Biochemist: How does a helical binder grip a stretch of beta sheet where aromatic and other nonpolar side chains lie among charged ones? It has to cover the oily patches without stranding the charges away from water. That is the problem for this 88-residue minibinder against a DUF4136 domain-containing protein from Phenylobacterium glaciei.

The target: MVAALGAICLLAGCAIQPPTIDVSVSGFVAAEFSPTLQHAVVPFDAEQANDLQFAEASEEVQRALVKAGLQVATSAERPDVGVFVDYGIGSPRTETSVVSLPIWGQTGVASSTTTGYLSPTGAISAVTTNTPSYGVVGADSVPVSTTVYDRYVMLSGFDLNRYAKSKEVKRFWQIKITSSGSSGDLRLIIPYMLNAAVPYLGKSTGKAVTVVLSQDDANAEYLRTGVALPPK

The starting binder: MFEELKKLFEEIEELYEEFKEMKKNGEEISEEFLEEYKKKLSELNDKYVKAINSDEPIDDIMLYRLAMLKLKRISLEKKLKKQEKKDN

Structure prediction before any mutation:
Amino acid sequence: MVAALGAICLLAGCAIQPPTIDVSVSGFVAAEFSPTLQHAVVPFDAEQANDLQFAEASEEVQRALVKAGLQVATSAERPDVGVFVDYGIGSPRTETSVVSLPIWGQTGVASSTTTGYLSPTGAISAVTTNTPSYGVVGADSVPVSTTVYDRYVMLSGFDLNRYAKSKEVKRFWQIKITSSGSSGDLRLIIPYMLNAAVPYLGKSTGKAVTVVLSQDDANAEYLRTGVALPPK
Amino acid sequence: MFEELKKLFEEIEELYEEFKEMKKNGEEISEEFLEEYKKKLSELNDKYVKAINSDEPIDDIMLYRLAMLKLKRISLEKKLKKQEKKDN
């Protein structure tokens, strides 16, 4: 027999969700890296090169590299740094948390009316009518479950000249970008994750840094479209 | 965690080599093989995402190999869709 626990449907959680996106950024840079090196976003192979999601992500990464002040090679230039783009999203998982919901109840008496009545025999009768005041009298801890997607974008800058000469795989820099949240649409989330990473591209963070972004962040929209929004 | 990823990676590589041999020989791919391959790719993806979300480093060779398996999955899925349409 399944107990019908009062399942609070958490689809309304999307309408109540916080206005922000938390992004974790962790970057490493090799001592021999120079920000003057010419970068190019490269596919891992021909299959990725023909992938439409990769084409979109590649444009967004190129814009992020330029915004970070790194050099992006033109079609006529030979790049020094190959930027490999890896992104993914996991199967949804359930996170359980506890929320405090207000308990509404009588907080006191807002007004009191006493009406006296004198009977013909001289007995005094009084009736008191209270008008209650209501408000939050406590909190109830209610478990809630949300669907959460773990998302990642990882960019790795490899030394193309060393690979061409000796087949040695040498990484100039790597940046790991992760986010967990309710959206299962990775294409929507990638620009926000890249925007969070812009200050750290080609740099070491030491430890992971949390960047908090608004869901309507104009800089993330620029990475997505290439069109700057007018200032308000 | 990375030992489990390595083992799963090797199992998927073996399945991919079987797929390549079936394709070379003109053999049809059984539904059981396809389901096993999809299941293992999904498992690899979930473990990889968990590893990326942790603080554990991923070496350059493992990163490259995992990216290659992700792309091989896409290729296999496209071929499966073509096979399914032809078989009606």
């Amino acid at each position: 027999m399944v107990a019908a626990l009062g399942a609070i449907c958490l689809l309304a959680g999307c309408a109540i969700q916080p206005p922000t996106i938390d992004v974790s950024v962790s970057g490493f840079v090799a001592a021999e890296f120079s920000p003057t090196l010419q970068h190019a976003v490269v596919p891992f192979d021909a299959e990725q090169a023909n992938d439409l999601q990769f084409a979109e992500a590649s444009e967004e990464v190129q814009r992020a590299l330029v915004k970070a002040g790194l050099q992006v090679a033109t079609s006529a230039e030979r790049p020094d740094v190959g930027v490999f783009v890896d992104y993914g999203i996991g199967s949804p998982r359930t996170e359980t948390s506890v929320v405090s919901l207000p308990i509404w109840g009588q907080t006191g008496v807002a007004s009191s009316t006493t009406t006296g009545y004198l009977s013909p025999t001289g007995a005094i009768s009084a009736v008191t009518t209270n008008t209650p005041s209501y408000g939050v009298v406590g909190a109830d801890s209610v478990p809630v479950s949300t669907t959460v997607y773990d998302r990642y974008v990882m960019l790795s800058g490899f030394d193309l000249n060393r690979y061409a000469k000796s087949k040695e795989v040498k990484r100039f820099w790597q940046i790991k970008i992760t986010s967990s949240g309710s959206s299962g649409d990775l294409r929507l989330i990638i620009p926000y994750m890249l925007n969070a990473a812009v200050p750290y591209l080609g740099k070491s963070t030491g430890k992971a840094v949390t960047v908090v972004l608004s869901q309507d962040d104009a800089n993330a929209e620029y990475l997505r479209t290439g069109v700057a929004l007018p200032p308000k | 965690m990375f030992e489990e990823l390595k083992k799963l990676f090797e199992e998927i590589e073996e399945l991919y080599e079987e797929f390549k041999e079936m394709k070379k020989n003109g053999e049809e791919i059984s539904e059981e093989f396809l389901e096993e391959y999809k299941k293992k790719l999904s498992e690899l993806n979930d473990k990889y995402v968990k590893a990326i979300n942790s603080d554990e480093p991923i070496d350059d060779i493992m990163l490259y190999r995992l990216a290659m398996l992700k792309l091989k999955r896409i290729s296999l899925e496209k071929k499966l869709k073509k096979q399914e349409k032809k078989d009606n």

Structural biologist: All the structures and binding outcomes here are computed, not measured. Substitutions are always in the binder, and the partners they touch are the target's. Each design is compared with the parent sequence, meaning the best so far.

Biochemist: On helix 3, L63 rests against the target's M154 and S75 hydrogen-bonds to E47. Is binding preserved with L63K and S75E?

Structural biologist: No, it's predicted to be reduced, and no reliable binding pose emerges. Lysine may be a poor neighbour for methionine, and glutamate may repel E47.

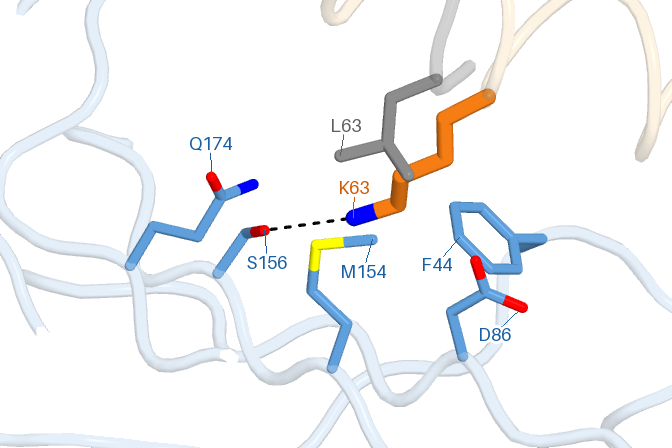
L63K, with the old side chain gray, the new one orange, and target residues including M154 and D86 blue. Dashes in these pictures mark polar contacts in a single prediction; the discussion ignores those that don't recur across predictions.

Biochemist: On helix 2, S42 grazes S91, while Y48 hydrogen-bonds to D86 and lies against Y152. Loop residue E56 has no lasting contact, and D60 on helix 3 salt-bridges R171. How do you evaluate S42G, Y48F, E56D and D60N?

Structural biologist: The predictions suggest this underperforms the parent sequence. Its placement is uncertain, but removing both the tyrosine hydroxyl and the charge facing R171 could be costly.

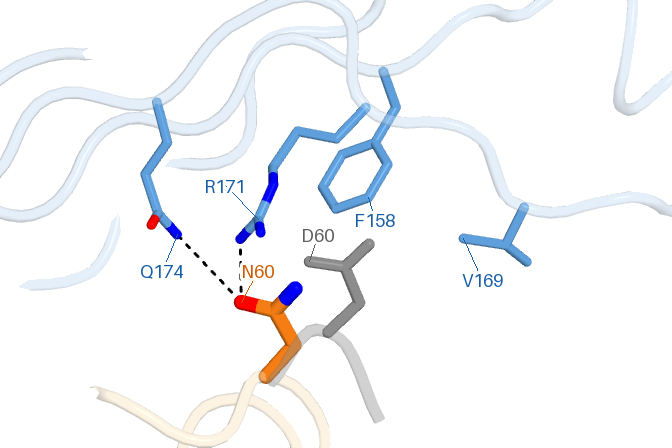
D60N beside target residues F158, V169, R171 and Q174.

Biochemist: V49 on helix 2 nestles against G90, D150 and Y152. Does V49S help or hurt, with D60H replacing R171's partner?

Structural biologist: It hurts, as modelled. There is no dependable pose, but the pair plausibly gives up both nonpolar packing and a salt bridge.

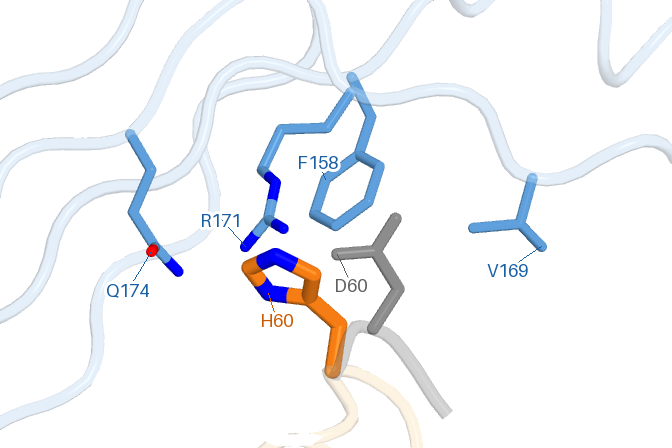
D60H overlaid on the parent's pose, near the target's F158 and R171.

Biochemist: N45 on helix 2 hydrogen-bonds to the I89 backbone, Y48 and V49 both meet Y152, and A67 on helix 3 touches F44. Can you tell me whether N45Y, Y48Q, V49L and A67I damage the interface?

Structural biologist: Yes, binding is expected to suffer. The fit around Y152 may be disturbed, though four substitutions and an unsettled pose leave the cause open.

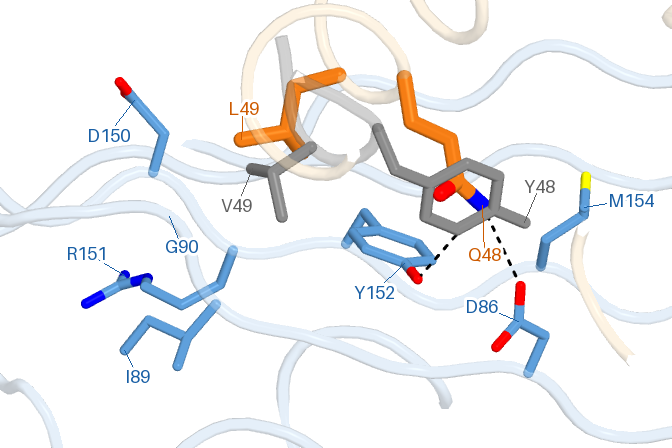
V49L and Y48Q with target residues including D86, D150 and Y152.

Biochemist: D46 on helix 2 hydrogen-bonds to both the backbone and side chain of S91, and M68 on helix 3 contacts F44. What is the net effect of D46N and M68N?

Structural biologist: A net loss in predicted binding, with no trustworthy geometry. Asparagine may accept those hydrogen bonds less well than aspartate, and cover F44 less well than methionine.

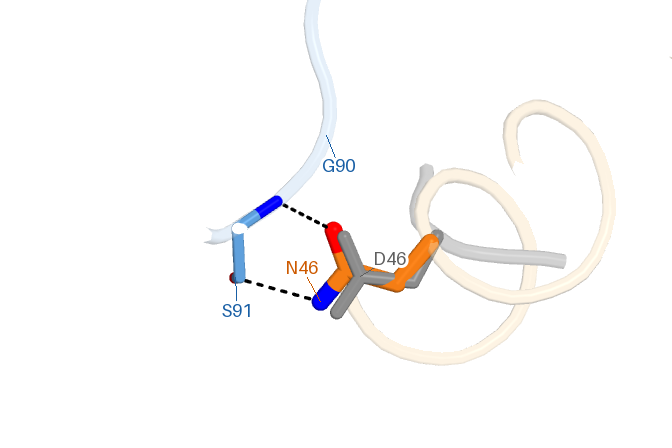
D46N beside the target's G90 and S91.

Biochemist: I52, ending helix 2, touches Y152, M154 and K176, and its backbone hydrogen-bonds to K176. L71 on helix 3 meets F44 and D45. Is binding preserved with I52P and L71I?

Structural biologist: No, computed binding falls. The new contacts can't be assigned, but proline could distort the helix end that holds K176.

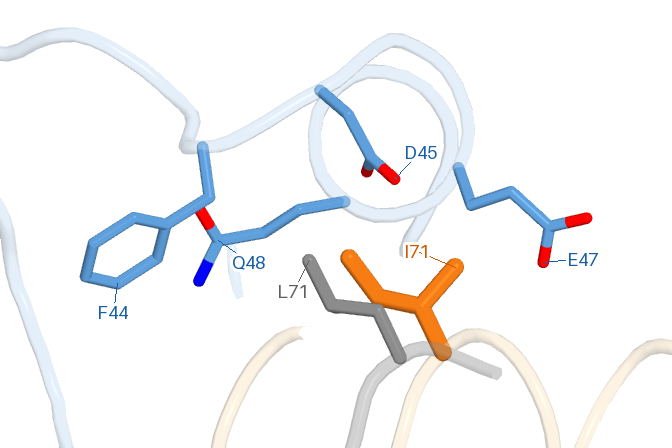
L71I superimposed on the parent's pose, with the target's F44, D45, E47 and Q48.

Biochemist: Evaluate V49A with I58N. The valine sits against G90, D150 and Y152, while loop residue I58 only brushes R171.

Structural biologist: It probably underperforms the parent sequence, going by the predictions, and lacks a clear docking position. Alanine may be too small for valine's space, though I58N could also contribute.

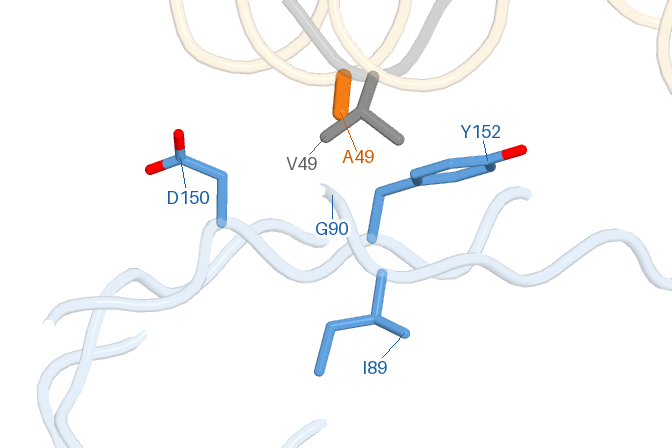
V49A among target residues I89, G90, D150 and Y152.

Biochemist: In that loop, the S54 backbone hydrogen-bonds to K176. Does S54W help or hurt, together with I58L at the glancing R171 contact?

Structural biologist: It's predicted to hurt. No convincing complex forms, and the old contacts don't explain why. Perhaps the loop's shape is sensitive to these side chains.

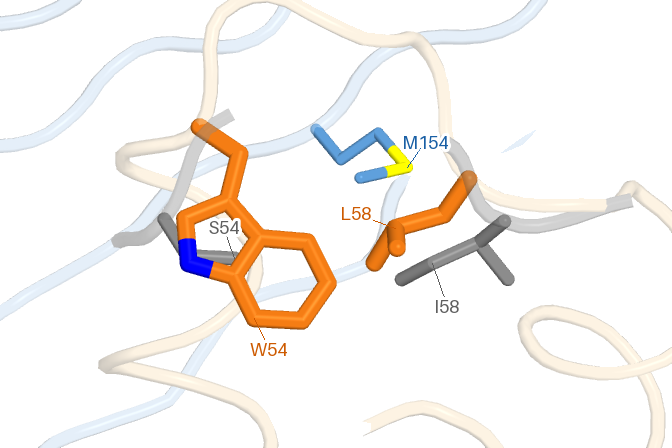
I58L and S54W with the target's M154.

Biochemist: Do I58K and S75D damage the interface? They replace the isoleucine skimming R171 and the serine bonded to E47.

Structural biologist: Yes, modelled binding suffers, so the starting binder remains the parent sequence. The pose is unreliable, but each substitution could put like charges together.

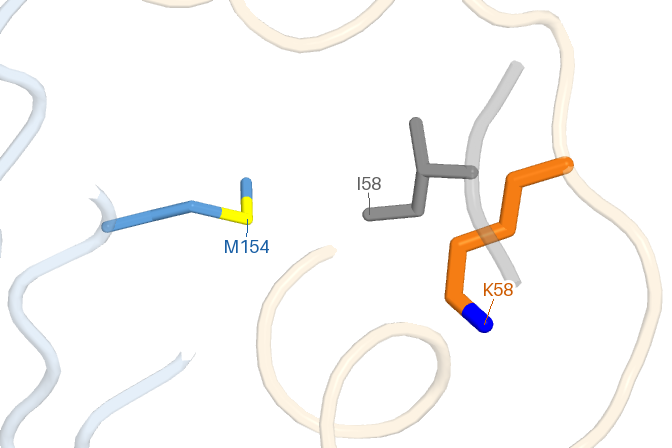
I58K laid onto the parent's pose, with the target's M154.

Biochemist: A67 and M68 both lie against the target's F44. What is the net effect of A67M and M68Y?

Structural biologist: A net gain in predicted binding, and both are carried forward. Each still contacts F44, and M67 also reaches D86. Elsewhere, the binder's L63 meets D86 and its K72 salt-bridges D45. Larger side chains probably cover F44 better, though I can't divide the credit.

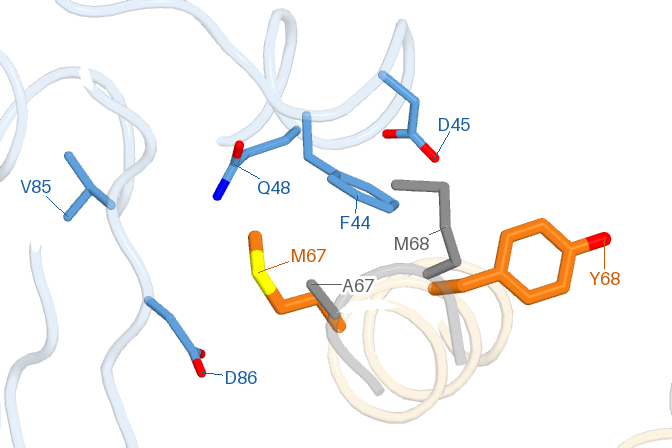
A67M and M68Y with target residues including F44, D45 and D86.

Biochemist: In that parent sequence, N45 bonds to the I89 backbone, and Y64 on helix 3 touches F44 and F158. Is binding preserved with N45W and Y64D?

Structural biologist: No, it's predicted to drop, so neither stays. W45 keeps the backbone bond and adds G88 and Y152, while D64 salt-bridges R171. However, position 64 loses its aromatic packing, and the binder's K72 loses its salt bridge. Leaving the two phenylalanines may outweigh the gains.

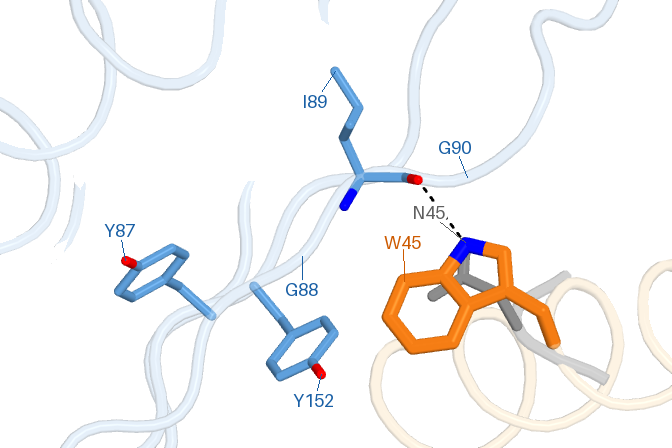
N45W near target residues including G88, I89 and Y152.

Biochemist: Evaluate Y64F with K78R. The tyrosine contacts F44 and F158, while K78, further along helix 3, has no regular partner.

Structural biologist: It's expected to outperform the parent sequence, and both substitutions are kept. F64 touches F84 and V169 as well as F44 and F158, and R78 salt-bridges E47. The binder's N53 and S54 gain hydrogen bonds to T178 and K176. Dropping the hydroxyl may suit this nonpolar cluster, but the new charge pair could matter too.

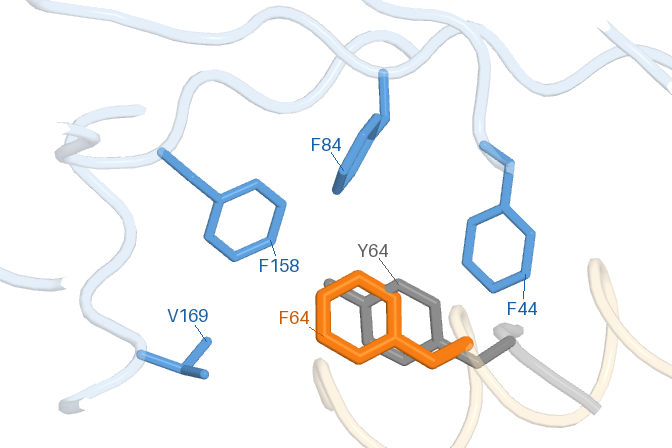
Y64F among the target's F44, F84, F158 and V169.

Biochemist: Do I52W and R78Y help or hurt? I52 lies against Y152, M154 and K176, and R78 pairs with E47.

Structural biologist: They hurt badly in the predictions, leaving no credible pose. Tryptophan may be too bulky against the sheet, and tyrosine can't make the salt bridge.

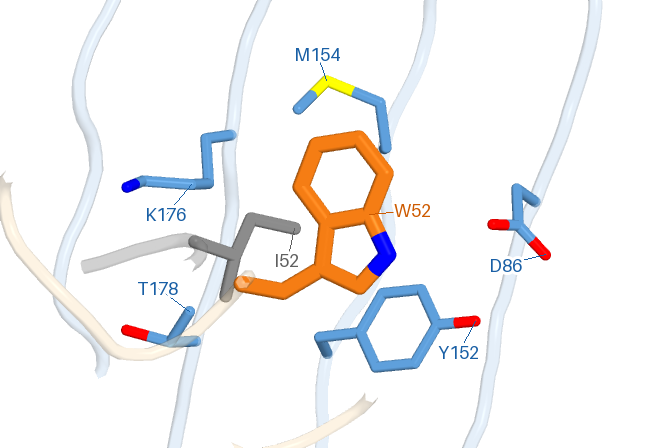
I52W with target residues including Y152, M154 and K176.

Biochemist: M67 touches F44 and D86, and S75 bonds to E47. Can you tell me whether M67R and S75R damage the interface?

Structural biologist: No, predicted binding holds about level, and the parent sequence stays. R67 keeps F44 and salt-bridges D45, while R75 finds no stable partner. Either the serine's hydrogen bond is dispensable or the changes offset each other.

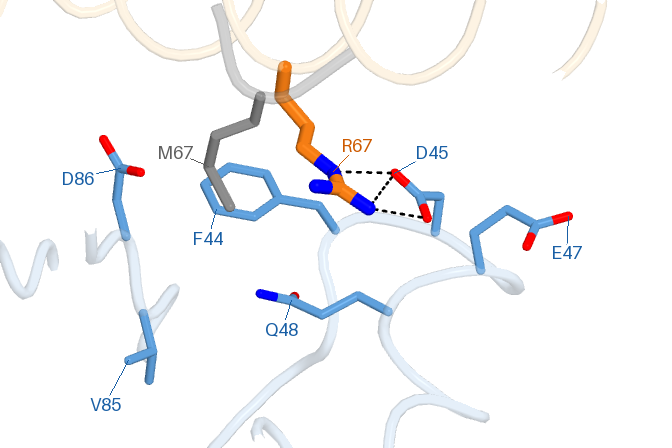
M67R near target residues including F44, D45 and D86.

Biochemist: Y16 on helix 1 has no persistent target contact, whereas I52 has Y152, M154 and K176. What is the net effect of Y16L and I52V?

Structural biologist: A computed net gain, and both join the parent sequence. V52 lets go of M154 but retains Y152 and K176, backbone bond included. The binder's S42 and Y48 gain hydrogen bonds to S91 and D86. Valine may let helix 2 settle better, although L16, still without a contact, could act through the fold.

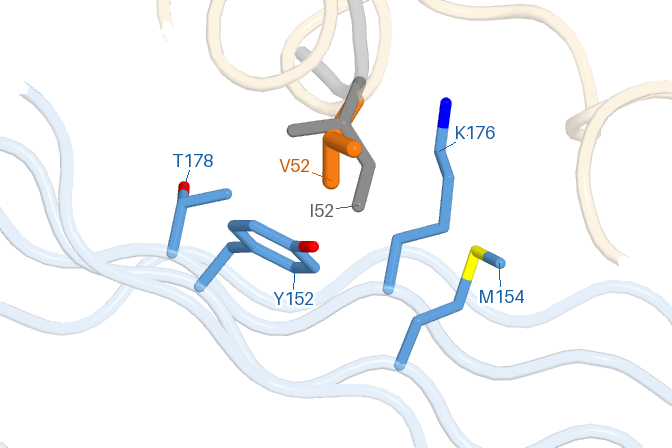
I52V beside the target's Y152, M154, K176 and T178.

Biochemist: Now S42 bonds to S91 and N45 to the I89 backbone. Loop residue P57 touches F28, and L71 meets the target's F44, E47 and Q48. Is binding preserved with S42Q, N45M, P57E and L71S?

Structural biologist: Preserved and improved, as modelled, so all four stay. Q42 takes over the I89 bond, while M45 lies against G88 and Y152. E57 keeps F28 and salt-bridges R171, and S71 hydrogen-bonds to D45 while touching E47. The polar replacements plausibly suit their charged surroundings, but no substitution is isolated.

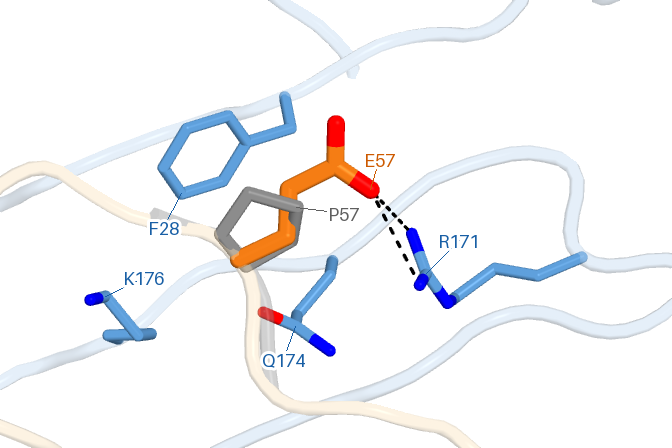
P57E with target residues F28, R171, Q174 and K176.

Biochemist: Which design is best overall?

Structural biologist: That one. It is predicted to bind far better than the start, with a confidently modelled interface. It carries Y16L, S42Q, N45M, I52V, P57E, Y64F, A67M, M68Y, L71S and K78R.

Its sequence: MFEELKKLFEEIEELLEEFKEMKKNGEEISEEFLEEYKKKLQELMDKYVKAVNSDEEIDDIMLFRLMYLKSKRISLERKLKKQEKKDN

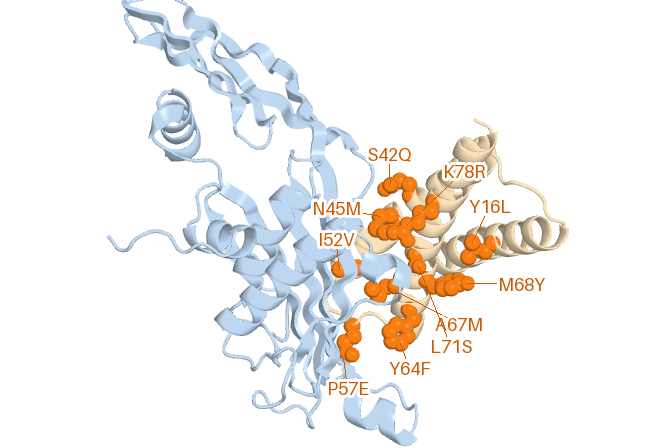
The whole final complex, with the target pale blue, the binder pale orange and side chains that differ from the start as orange spheres.

Biochemist: So what does this target want from a binder?

Structural biologist: The predictions favor generous cover for the target's F44 and its nonpolar neighbours: phenylalanine at binder position 64, a long side chain at 67 and tyrosine at 68. Around the target's Y152, they favor the binder's M45 and Y48, with compact valines at 49 and 52.

They also favor matched polar partners: acids at 57 and 60 for R171, D46 for S91, K70 for D86, S71 for D45, and R78 for E47. The binder's Q42 takes the I89 backbone, and its loop backbone holds K176.

Because the substitutions come in groups, the warnings are inferences. The predictions lean against proline or great bulk at 52, replacing V49, I58 or D60, adding charge at 63 or 64, and placing an acid at 75 beside the target's E47.